# Varying a nanobody against a Spirosoma YCII-related protein

The target is a YCII-related domain-containing protein from Spirosoma.

Target sequence: MKYVIHAYDHPASLDRRMAVRPAHLDYVRQLKANGQFILGGALLDPDGQMIGSMLMLELESDEQLRQYLLTDPYIVERVWDRIDVKPFRQADV

Starting nanobody, numbered sequentially like the target: QVQLVESGGGLVQAGGSLRLSCAASGRTFNIYYMGWFRQAPGKEREFVAVVRWSSEKTDYAHSVKGRFTISRDNAKNTVYLQMNSLKPEDTAVYYCAVALFIITYTLKFYWGQGTQVTVSS

Structure prediction before any mutation:
């Protein structure tokens, strides 16, 4: 199952985001190595400042989704305040 | 808003036991999971144990399976972490956390202030 994740940073958390970013990217590289990362990156405000994230993941079970939600450094280190997690079907184009 | 209050931390010798508790108050509807994370000095915060609120199923980090047990009191919105056979490697600040749905598909995370656990050899 594909999932689309939209994550929203805590207000005034840019310094924390930058400090945690190396751990987050290492974790995303592990997801990619396991075939679990499709794409993702930072969401920007109009001035180009990072204010959140978008990720698209390929997960085989609710357990894998739960492990993601327990493990991502941006969740665990409180960069993200809240996340929207939806199952996703890519259009056949 | 949700407030989380941890208690039960302290200093204990290796092989000993501690029991942590965390009470949630405020808007506590639609809990997805509630449980514990920890952060040792100079290390990243890591998952320890959670209970899934609707099913009561539990998840544990591999490093604590068989030694730690998470339980809940639904009437009090409280989780407990029984920590047995403690090792110096378990020394960390233990944080209570809850993830709850604020609307369909949207999770919000709340964190406690943490309680220190120190395991001496």

Every structure and outcome here is a computed view of the interface, and none comes from an experiment.

## Round 1: p.Thr106Tyr

Thr106, in the binder's CDR3, packs against target Arg82 and hydrogen-bonds to Asp84. With tyrosine, predicted affinity is much lower, so the starting design remains the incumbent. No reliable pose emerges; the ring may be too bulky to replace a short hydroxyl side chain here.

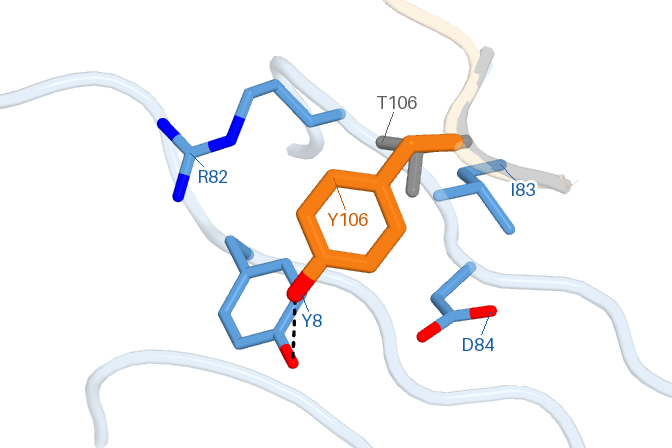
p.Thr106Tyr near target Arg82 and Asp84, with the old side chain gray, the new one orange and target residues blue. Throughout, dashed lines are the polar contacts of just the one model drawn; the description keeps to bonds found in a majority of the models.

## Round 2: p.Tyr32Leu + p.Tyr105Arg + p.Phe109Val

CDR1's Tyr32 touches target Leu69. In CDR3, Tyr105 covers target Val85, Lys86 and Pro87, while Phe109 meets Ile75 and Ile83; their backbones hydrogen-bond to Val85 and Asp81, respectively. Predicted affinity falls far below the incumbent's. The binder cannot be placed confidently, plausibly because three aromatic contacts disappear together.

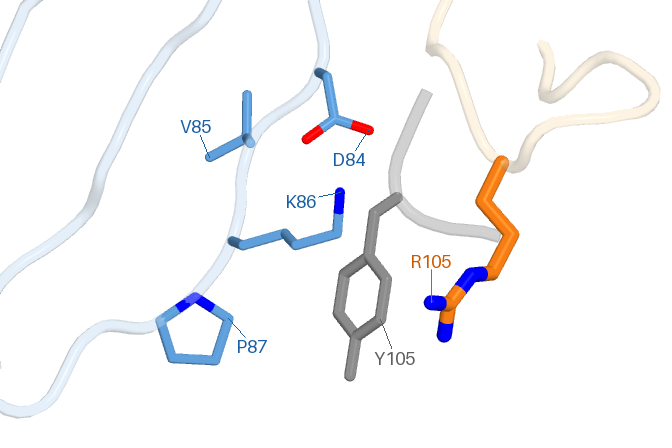
p.Tyr105Arg, laid onto the earlier pose, beside target Val85, Lys86 and Pro87.

## Round 3: p.Tyr105Val + p.Phe109Tyr

These CDR3 rings sit at opposite ends of a stretch paired with the target's strand. Swapping both gives much lower predicted affinity and an uncertain pose. Valine may cover too little surface, or the added hydroxyl may be unwelcome near target Ile75.

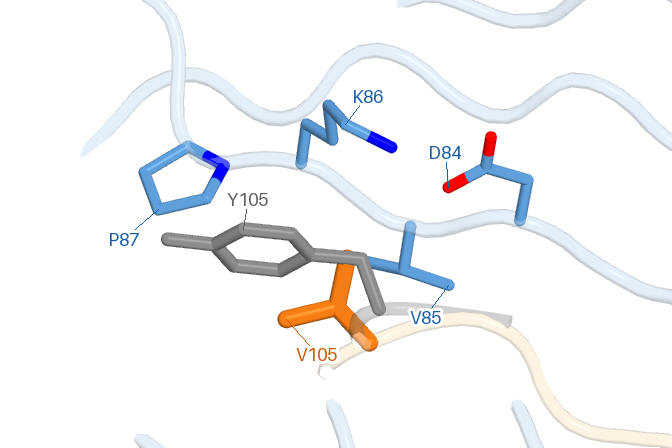
p.Tyr105Val beside target Val85, Lys86 and Pro87.

## Round 4: p.Thr106Leu + p.Leu107Ile

Next to Thr106 and its bond to target Asp84, binder Leu107 touches target Leu69 and pairs its backbone with Ile83. Predicted affinity drops steeply, with no dependable pose. Leucine at 106 cannot hydrogen-bond through its side chain, a plausible cause, though neither swap is isolated.

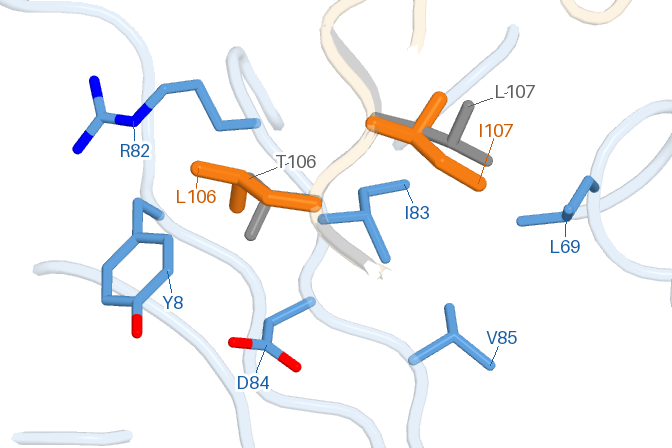
p.Thr106Leu and p.Leu107Ile among target Leu69, Arg82, Ile83 and Asp84.

## Round 5: p.Tyr32Ser + p.Tyr33Thr + p.Val50Ile

Tyr32 rests on target Leu69, and Tyr33 hydrogen-bonds to that residue's backbone. Tyr33 and CDR2's Val50 both touch target Leu70. The result is far lower predicted affinity and an unresolved placement. Small polar residues probably leave these helical leucines poorly covered.

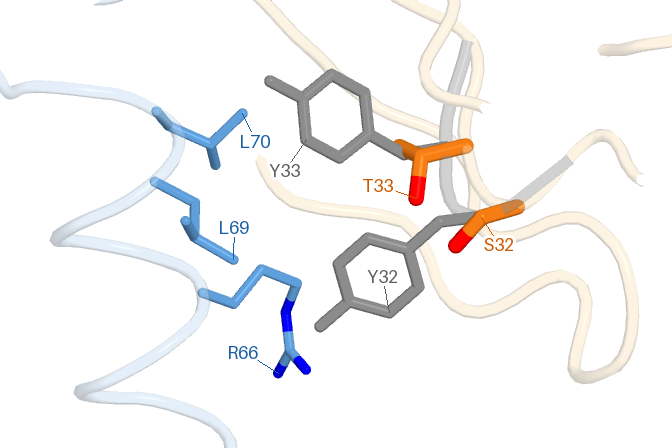
p.Tyr32Ser and p.Tyr33Thr, laid onto the earlier pose, near target Arg66, Leu69 and Leu70.

## Round 6: p.Thr106Asn

Asparagine replaces the threonine that contacts target Arg82 and Asp84. Predicted affinity is again much lower, and the pose is unreliable. Polarity alone apparently does not suffice: threonine's branched shape favors an extended strand, and tyrosine, leucine and asparagine all lack that branching next to the backbone.

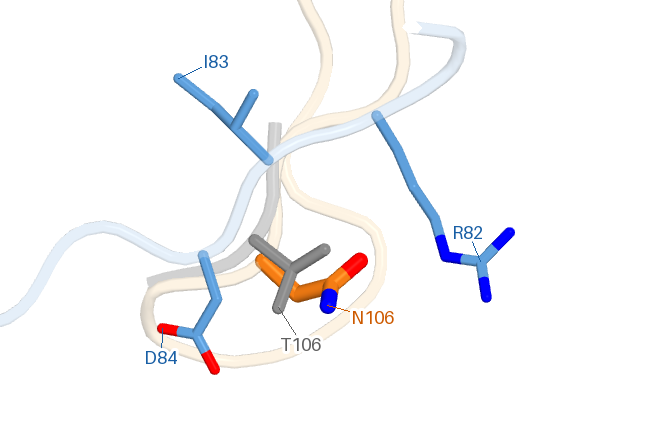
p.Thr106Asn beside target Arg82, Ile83 and Asp84.

## Round 7: p.Leu100Ala + p.Phe109Pro

CDR3's Leu100 has no consistent target contact, whereas Phe109 meets target Ile75, Ile83 and the Asp81 backbone. This pair has far lower predicted affinity and no convincing pose. Proline is the likelier cause, lacking both the ring's reach and a backbone NH for strand pairing.

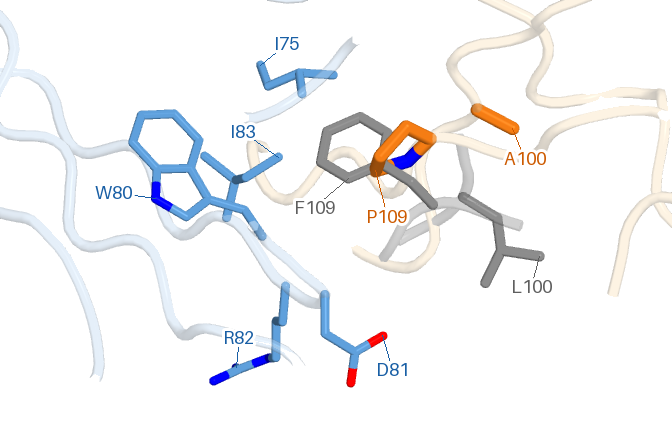
p.Leu100Ala and p.Phe109Pro, with target Ile75, Asp81 and Ile83.

## Round 8: p.Tyr32Leu + p.Tyr105Gly + p.Phe109Pro

The outgoing rings contact target Leu69, Val85 through Pro87, and the Ile75/Ile83 pair, respectively. Predicted affinity plunges, and the binder's position is uncertain. Beyond the lost packing, flexible glycine and constrained proline are both poor strand formers.

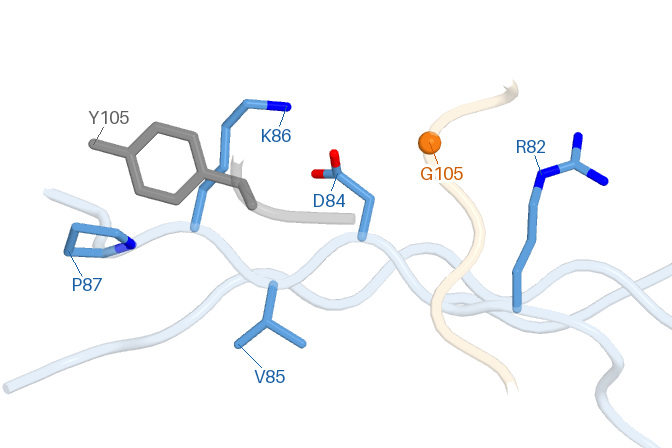
p.Tyr105Gly, laid onto the earlier pose, beside target Val85, Lys86 and Pro87.

## Round 9: p.Tyr32Leu + p.Phe109Pro

Tyr105 stays this time, while the rings on target Leu69 and Ile75/Ile83 are replaced. Predicted affinity is still much lower than the incumbent's, without a trustworthy pose. Keeping Tyr105 is evidently not enough, and proline at 109 is common to these three rounds.

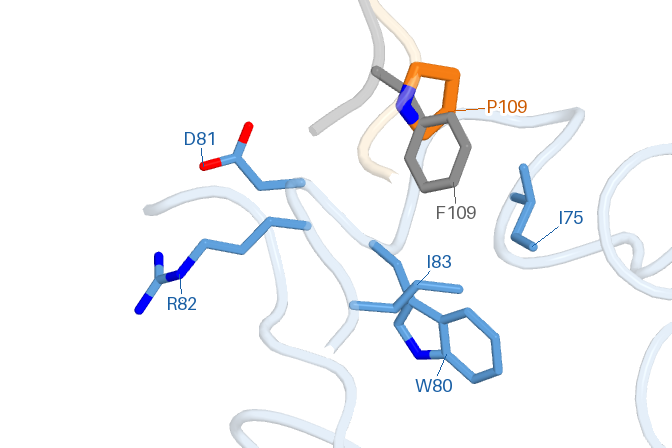
p.Phe109Pro, laid onto the earlier pose, near target Ile75, Asp81 and Ile83.

## Round 10: p.Asp59Glu + p.Ile102Val

CDR2's Asp59 forms a salt bridge with target Arg66, and CDR3's Ile102 grazes Arg82. Predicted affinity is lower. Glu59 keeps the bridge, but Val102 makes no lasting contact, and binder Tyr33 loses its bond to target Leu69. The longer acid might nudge the fit, though either swap could be responsible.

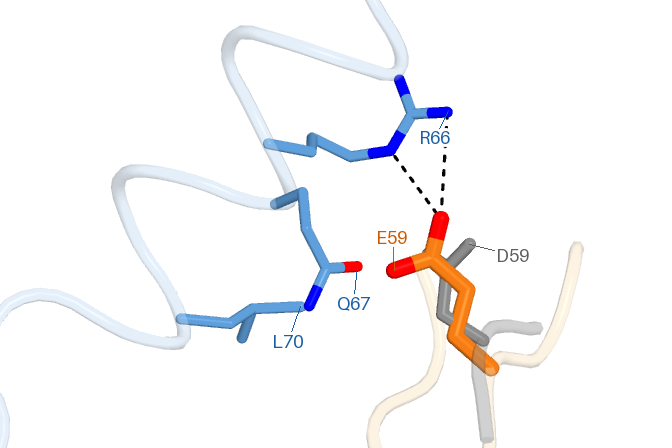
p.Asp59Glu near target Arg66, Gln67 and Leu70.

## Round 11: p.Asp59Trp + p.Ile102Tyr

Aromatics replace the same two residues, the partner of target Arg66 and the light contact with Arg82. Predicted affinity sinks much lower, and no pose is well supported. Tryptophan cannot make the salt bridge, and either ring could crowd its surroundings.

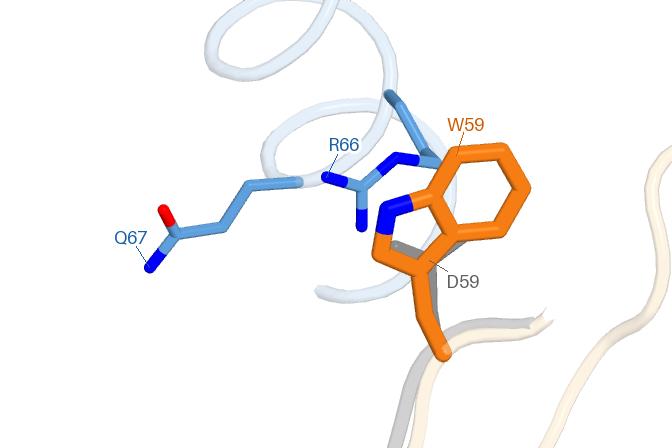
p.Asp59Trp beside target Arg66 and Gln67.

## Round 12: p.Thr104His + p.Tyr105Leu

CDR3's Thr104 only brushes target Asp84, while Tyr105 lies across Val85 through Pro87. The swaps bring a large fall in predicted affinity and an ambiguous placement. Leucine may be a poor substitute for a flat ring, although histidine's share is unknown.

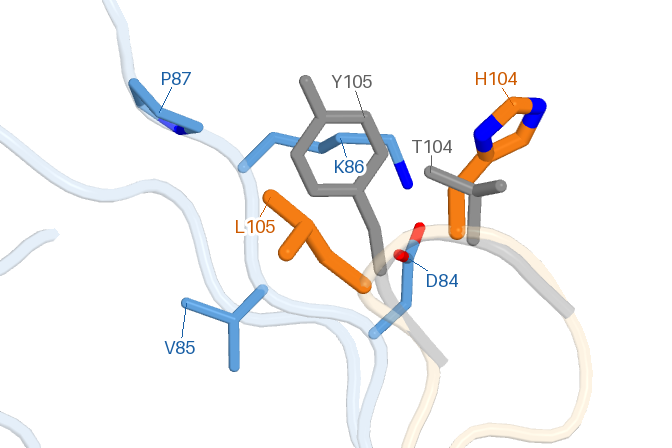
p.Thr104His and p.Tyr105Leu along target Asp84 through Pro87.

## Round 13: p.Tyr32Trp + p.Tyr105Asp

These tyrosines touch target Leu69 and Val85 through Pro87, respectively. Predicted affinity is far lower, leaving the starting design as incumbent. Trp32 reaches target Arg66 as well as Leu69, and Asp105 keeps the backbone bond while forming a salt bridge with Lys86. However, the packing at 105 disappears, as does binder Leu107's contact with target Leu69. An exposed ion pair probably cannot repay those losses.

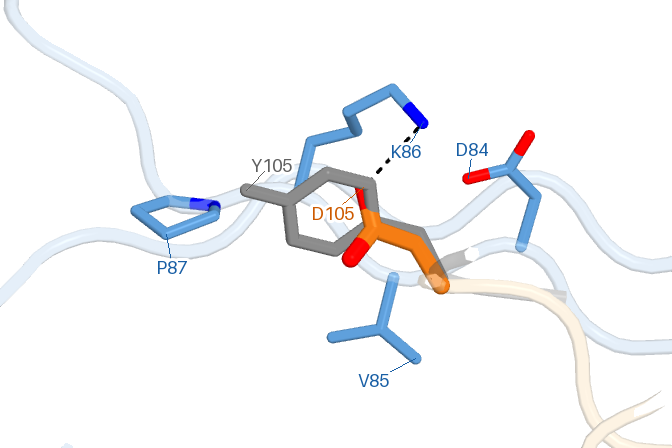
p.Tyr105Asp beside target Val85, Lys86 and Pro87.

## Round 14: p.Ala99Phe

Ala99, early in CDR3, has no regular contact with the target. Phenylalanine gives higher predicted affinity and becomes part of the new incumbent. Its ring reaches target Leu69 and Ile75, probably filling hydrophobic space that alanine leaves empty.

The neighbors adjust too. Binder Tyr33 trades target Leu69 and Leu70 for Arg66, binder Arg52 moves from target Arg66 to a salt bridge with Asp62, and binder Phe109 adds target Trp80.

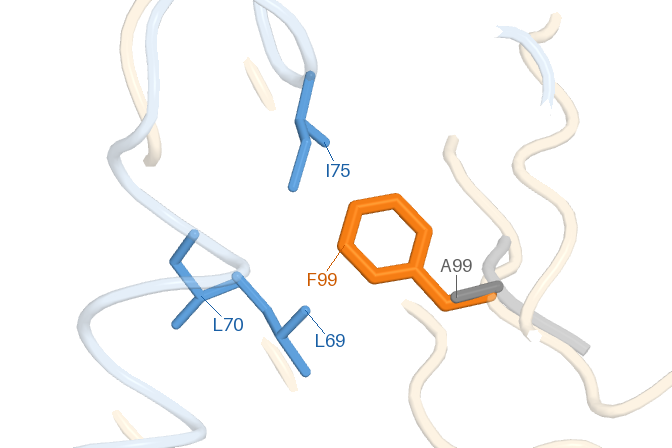
p.Ala99Phe near target Leu69, Leu70 and Ile75.

## Round 15: p.Lys57Ser + p.Thr104Pro

Neither CDR2's Lys57 nor CDR3's Thr104 steadily touches the target in the incumbent. Predicted affinity rises, and both swaps carry forward. Ser57 stays clear of the target and Pro104 just skims its Asp84, so contacts do not explain the gain. Proline might stiffen the loop ahead of the paired strand.

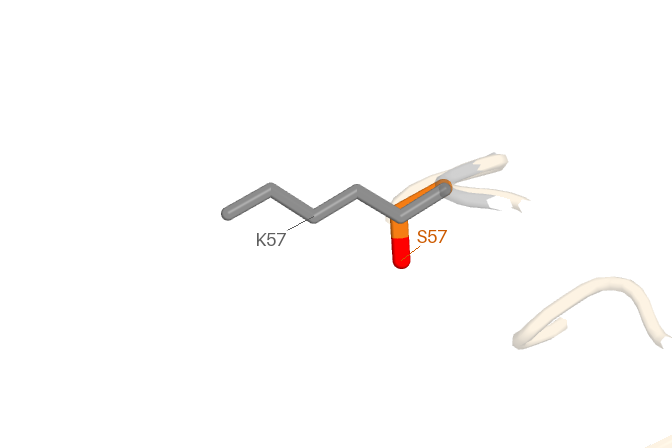
p.Lys57Ser, with no target residue close enough to draw.

## Round 16: p.Arg52Tyr + p.Tyr105Gly

CDR2's Arg52 now makes only glancing contact with target Asp62, while Tyr105 rests on Lys86 and Pro87 and bonds to the Val85 backbone. Predicted affinity is much lower than the incumbent's, and the pose becomes uncertain. Losing the ring at 105 is the likelier cause, given the earlier swaps there.

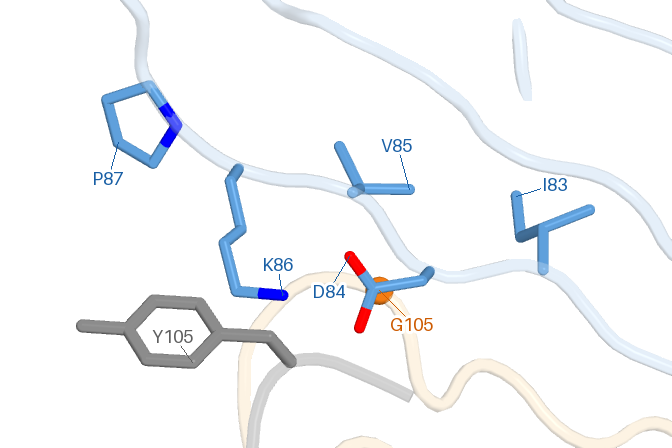
p.Tyr105Gly, laid onto the earlier pose, along target Ile83 through Pro87.

## Round 17: p.Phe99Val + p.Phe109Tyr

Both phenylalanines touch target Ile75, and Phe109 also contacts Trp80 through Ile83, with a backbone bond to Asp81. Predicted affinity declines, so the incumbent stands. Val99 no longer holds a target contact. Tyr109 keeps Ile75 and Ile83 and bonds to the Leu69 backbone, but loses the Asp81 bond. Target Arg82 gains binder Ile102 while losing Thr106 and Lys108. Thinner packing and looser strand pairing probably outweigh the new contacts.

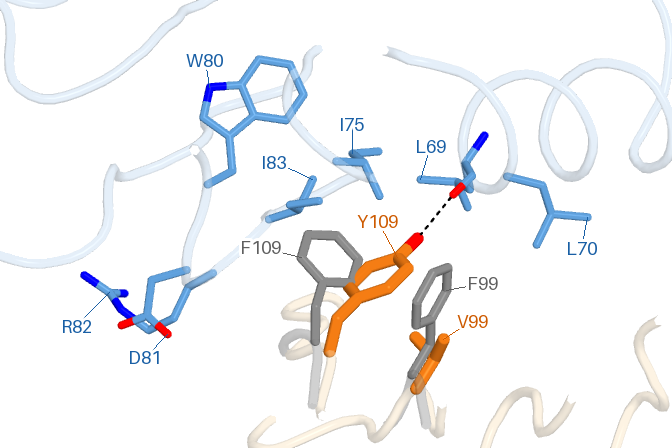
p.Phe99Val and p.Phe109Tyr among target Leu69, Ile75, Asp81 and Ile83.

## Round 18: p.Trp53Phe + p.Leu107Ile + p.Phe109Pro

CDR2's Trp53 has no steady partner, Leu107 contacts target Leu69 and the Ile83 backbone, and Phe109 spans Ile75 and Trp80 through Ile83. A large loss of predicted affinity follows. Phe53 stays uninvolved and Ile107 preserves leucine's contacts, but Pro109 merely grazes target Asp81. The binder shifts, breaking Asp59's bridge to target Arg66 and Lys108's packing on target Arg82. Proline again seems the main cause.

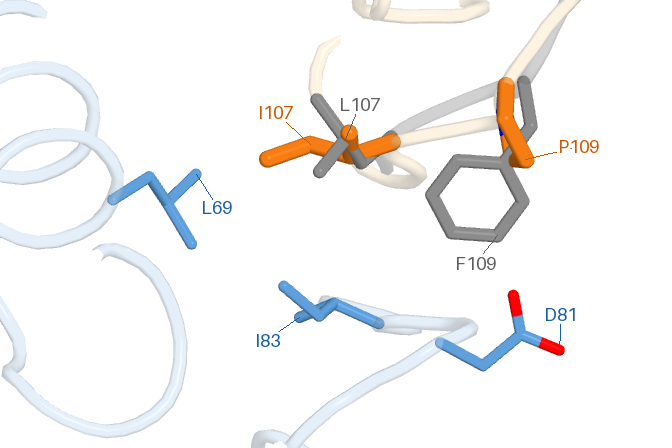
p.Leu107Ile and p.Phe109Pro near target Leu69, Asp81 and Ile83, with the old binder laid onto the new pose.

## Round 19: p.Ser55Asp + p.Glu56Gly + p.Leu107Ile

CDR2's Ser55 and Glu56 lack stable target contacts, while Leu107 meets target Leu69 and Ile83. Predicted affinity is higher, and all three swaps join the incumbent. Asp55 and Gly56 remain uninvolved, Ile107 retains both contacts, and binder Arg52 comes near the like-charged target Arg66. These contacts do not account for the gain. Isoleucine may favor the strand, or aspartate and glycine the CDR2 turn. Ile107's presence here suggests that its companion swaps caused the losses in rounds 4 and 18.

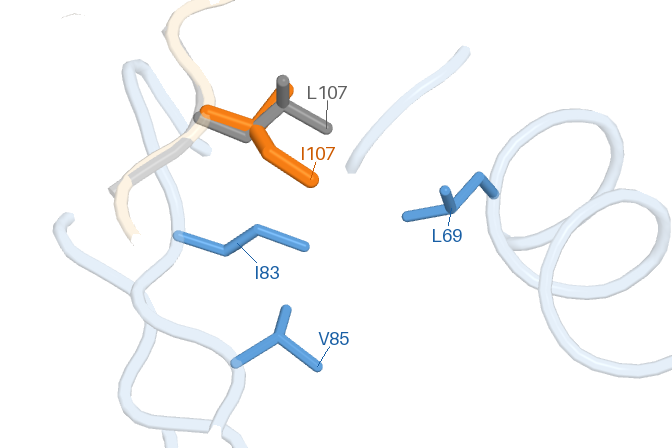
p.Leu107Ile beside target Leu69, Ile83 and Val85.

## The resulting design

The best design carries p.Ser55Asp + p.Glu56Gly + p.Lys57Ser + p.Ala99Phe + p.Thr104Pro + p.Leu107Ile. Its predicted affinity is much higher than the starting nanobody's, and its interface is modelled confidently.

Final sequence: QVQLVESGGGLVQAGGSLRLSCAASGRTFNIYYMGWFRQAPGKEREFVAVVRWSDGSTDYAHSVKGRFTISRDNAKNTVYLQMNSLKPEDTAVYYCAVFLFIIPYTIKFYWGQGTQVTVSS

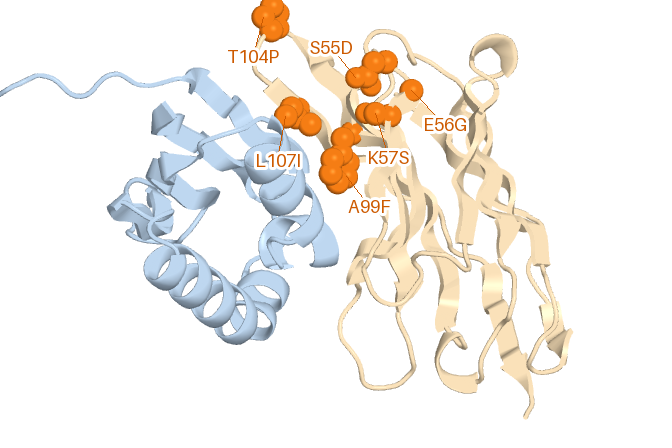
The final complex, target pale blue and binder pale orange, with side chains that differ from the start as orange spheres.

## What this target wants

The predictions favor a CDR3 that pairs with the target's strand, through backbone bonds from binder positions 105, 107 and 109 to target Val85, Ile83 and Asp81. The preferred side chains are tyrosine at 105, threonine at 106, isoleucine or leucine at 107 and phenylalanine at 109. Binder Lys108, never varied, adds a salt bridge to target Asp81.

They also favor hydrophobic cover over target Leu69, Leu70, Ile75 and Val76. Binder Phe99 is the only gain traced to a single swap. Tyr32 and Val50 contribute packing, as do the untested framework residues Phe37, Arg45, Phe47 and Trp111. Facing target Arg66, the preferred arrangement is binder Tyr33 and a short acid at 59.

The computed outcomes argue against replacing Thr106, putting proline at 109, removing the ring at 105 or giving up the charge at 59, though only the first rests on single swaps. A new salt bridge or hydrogen bond is not expected to compensate for lost packing.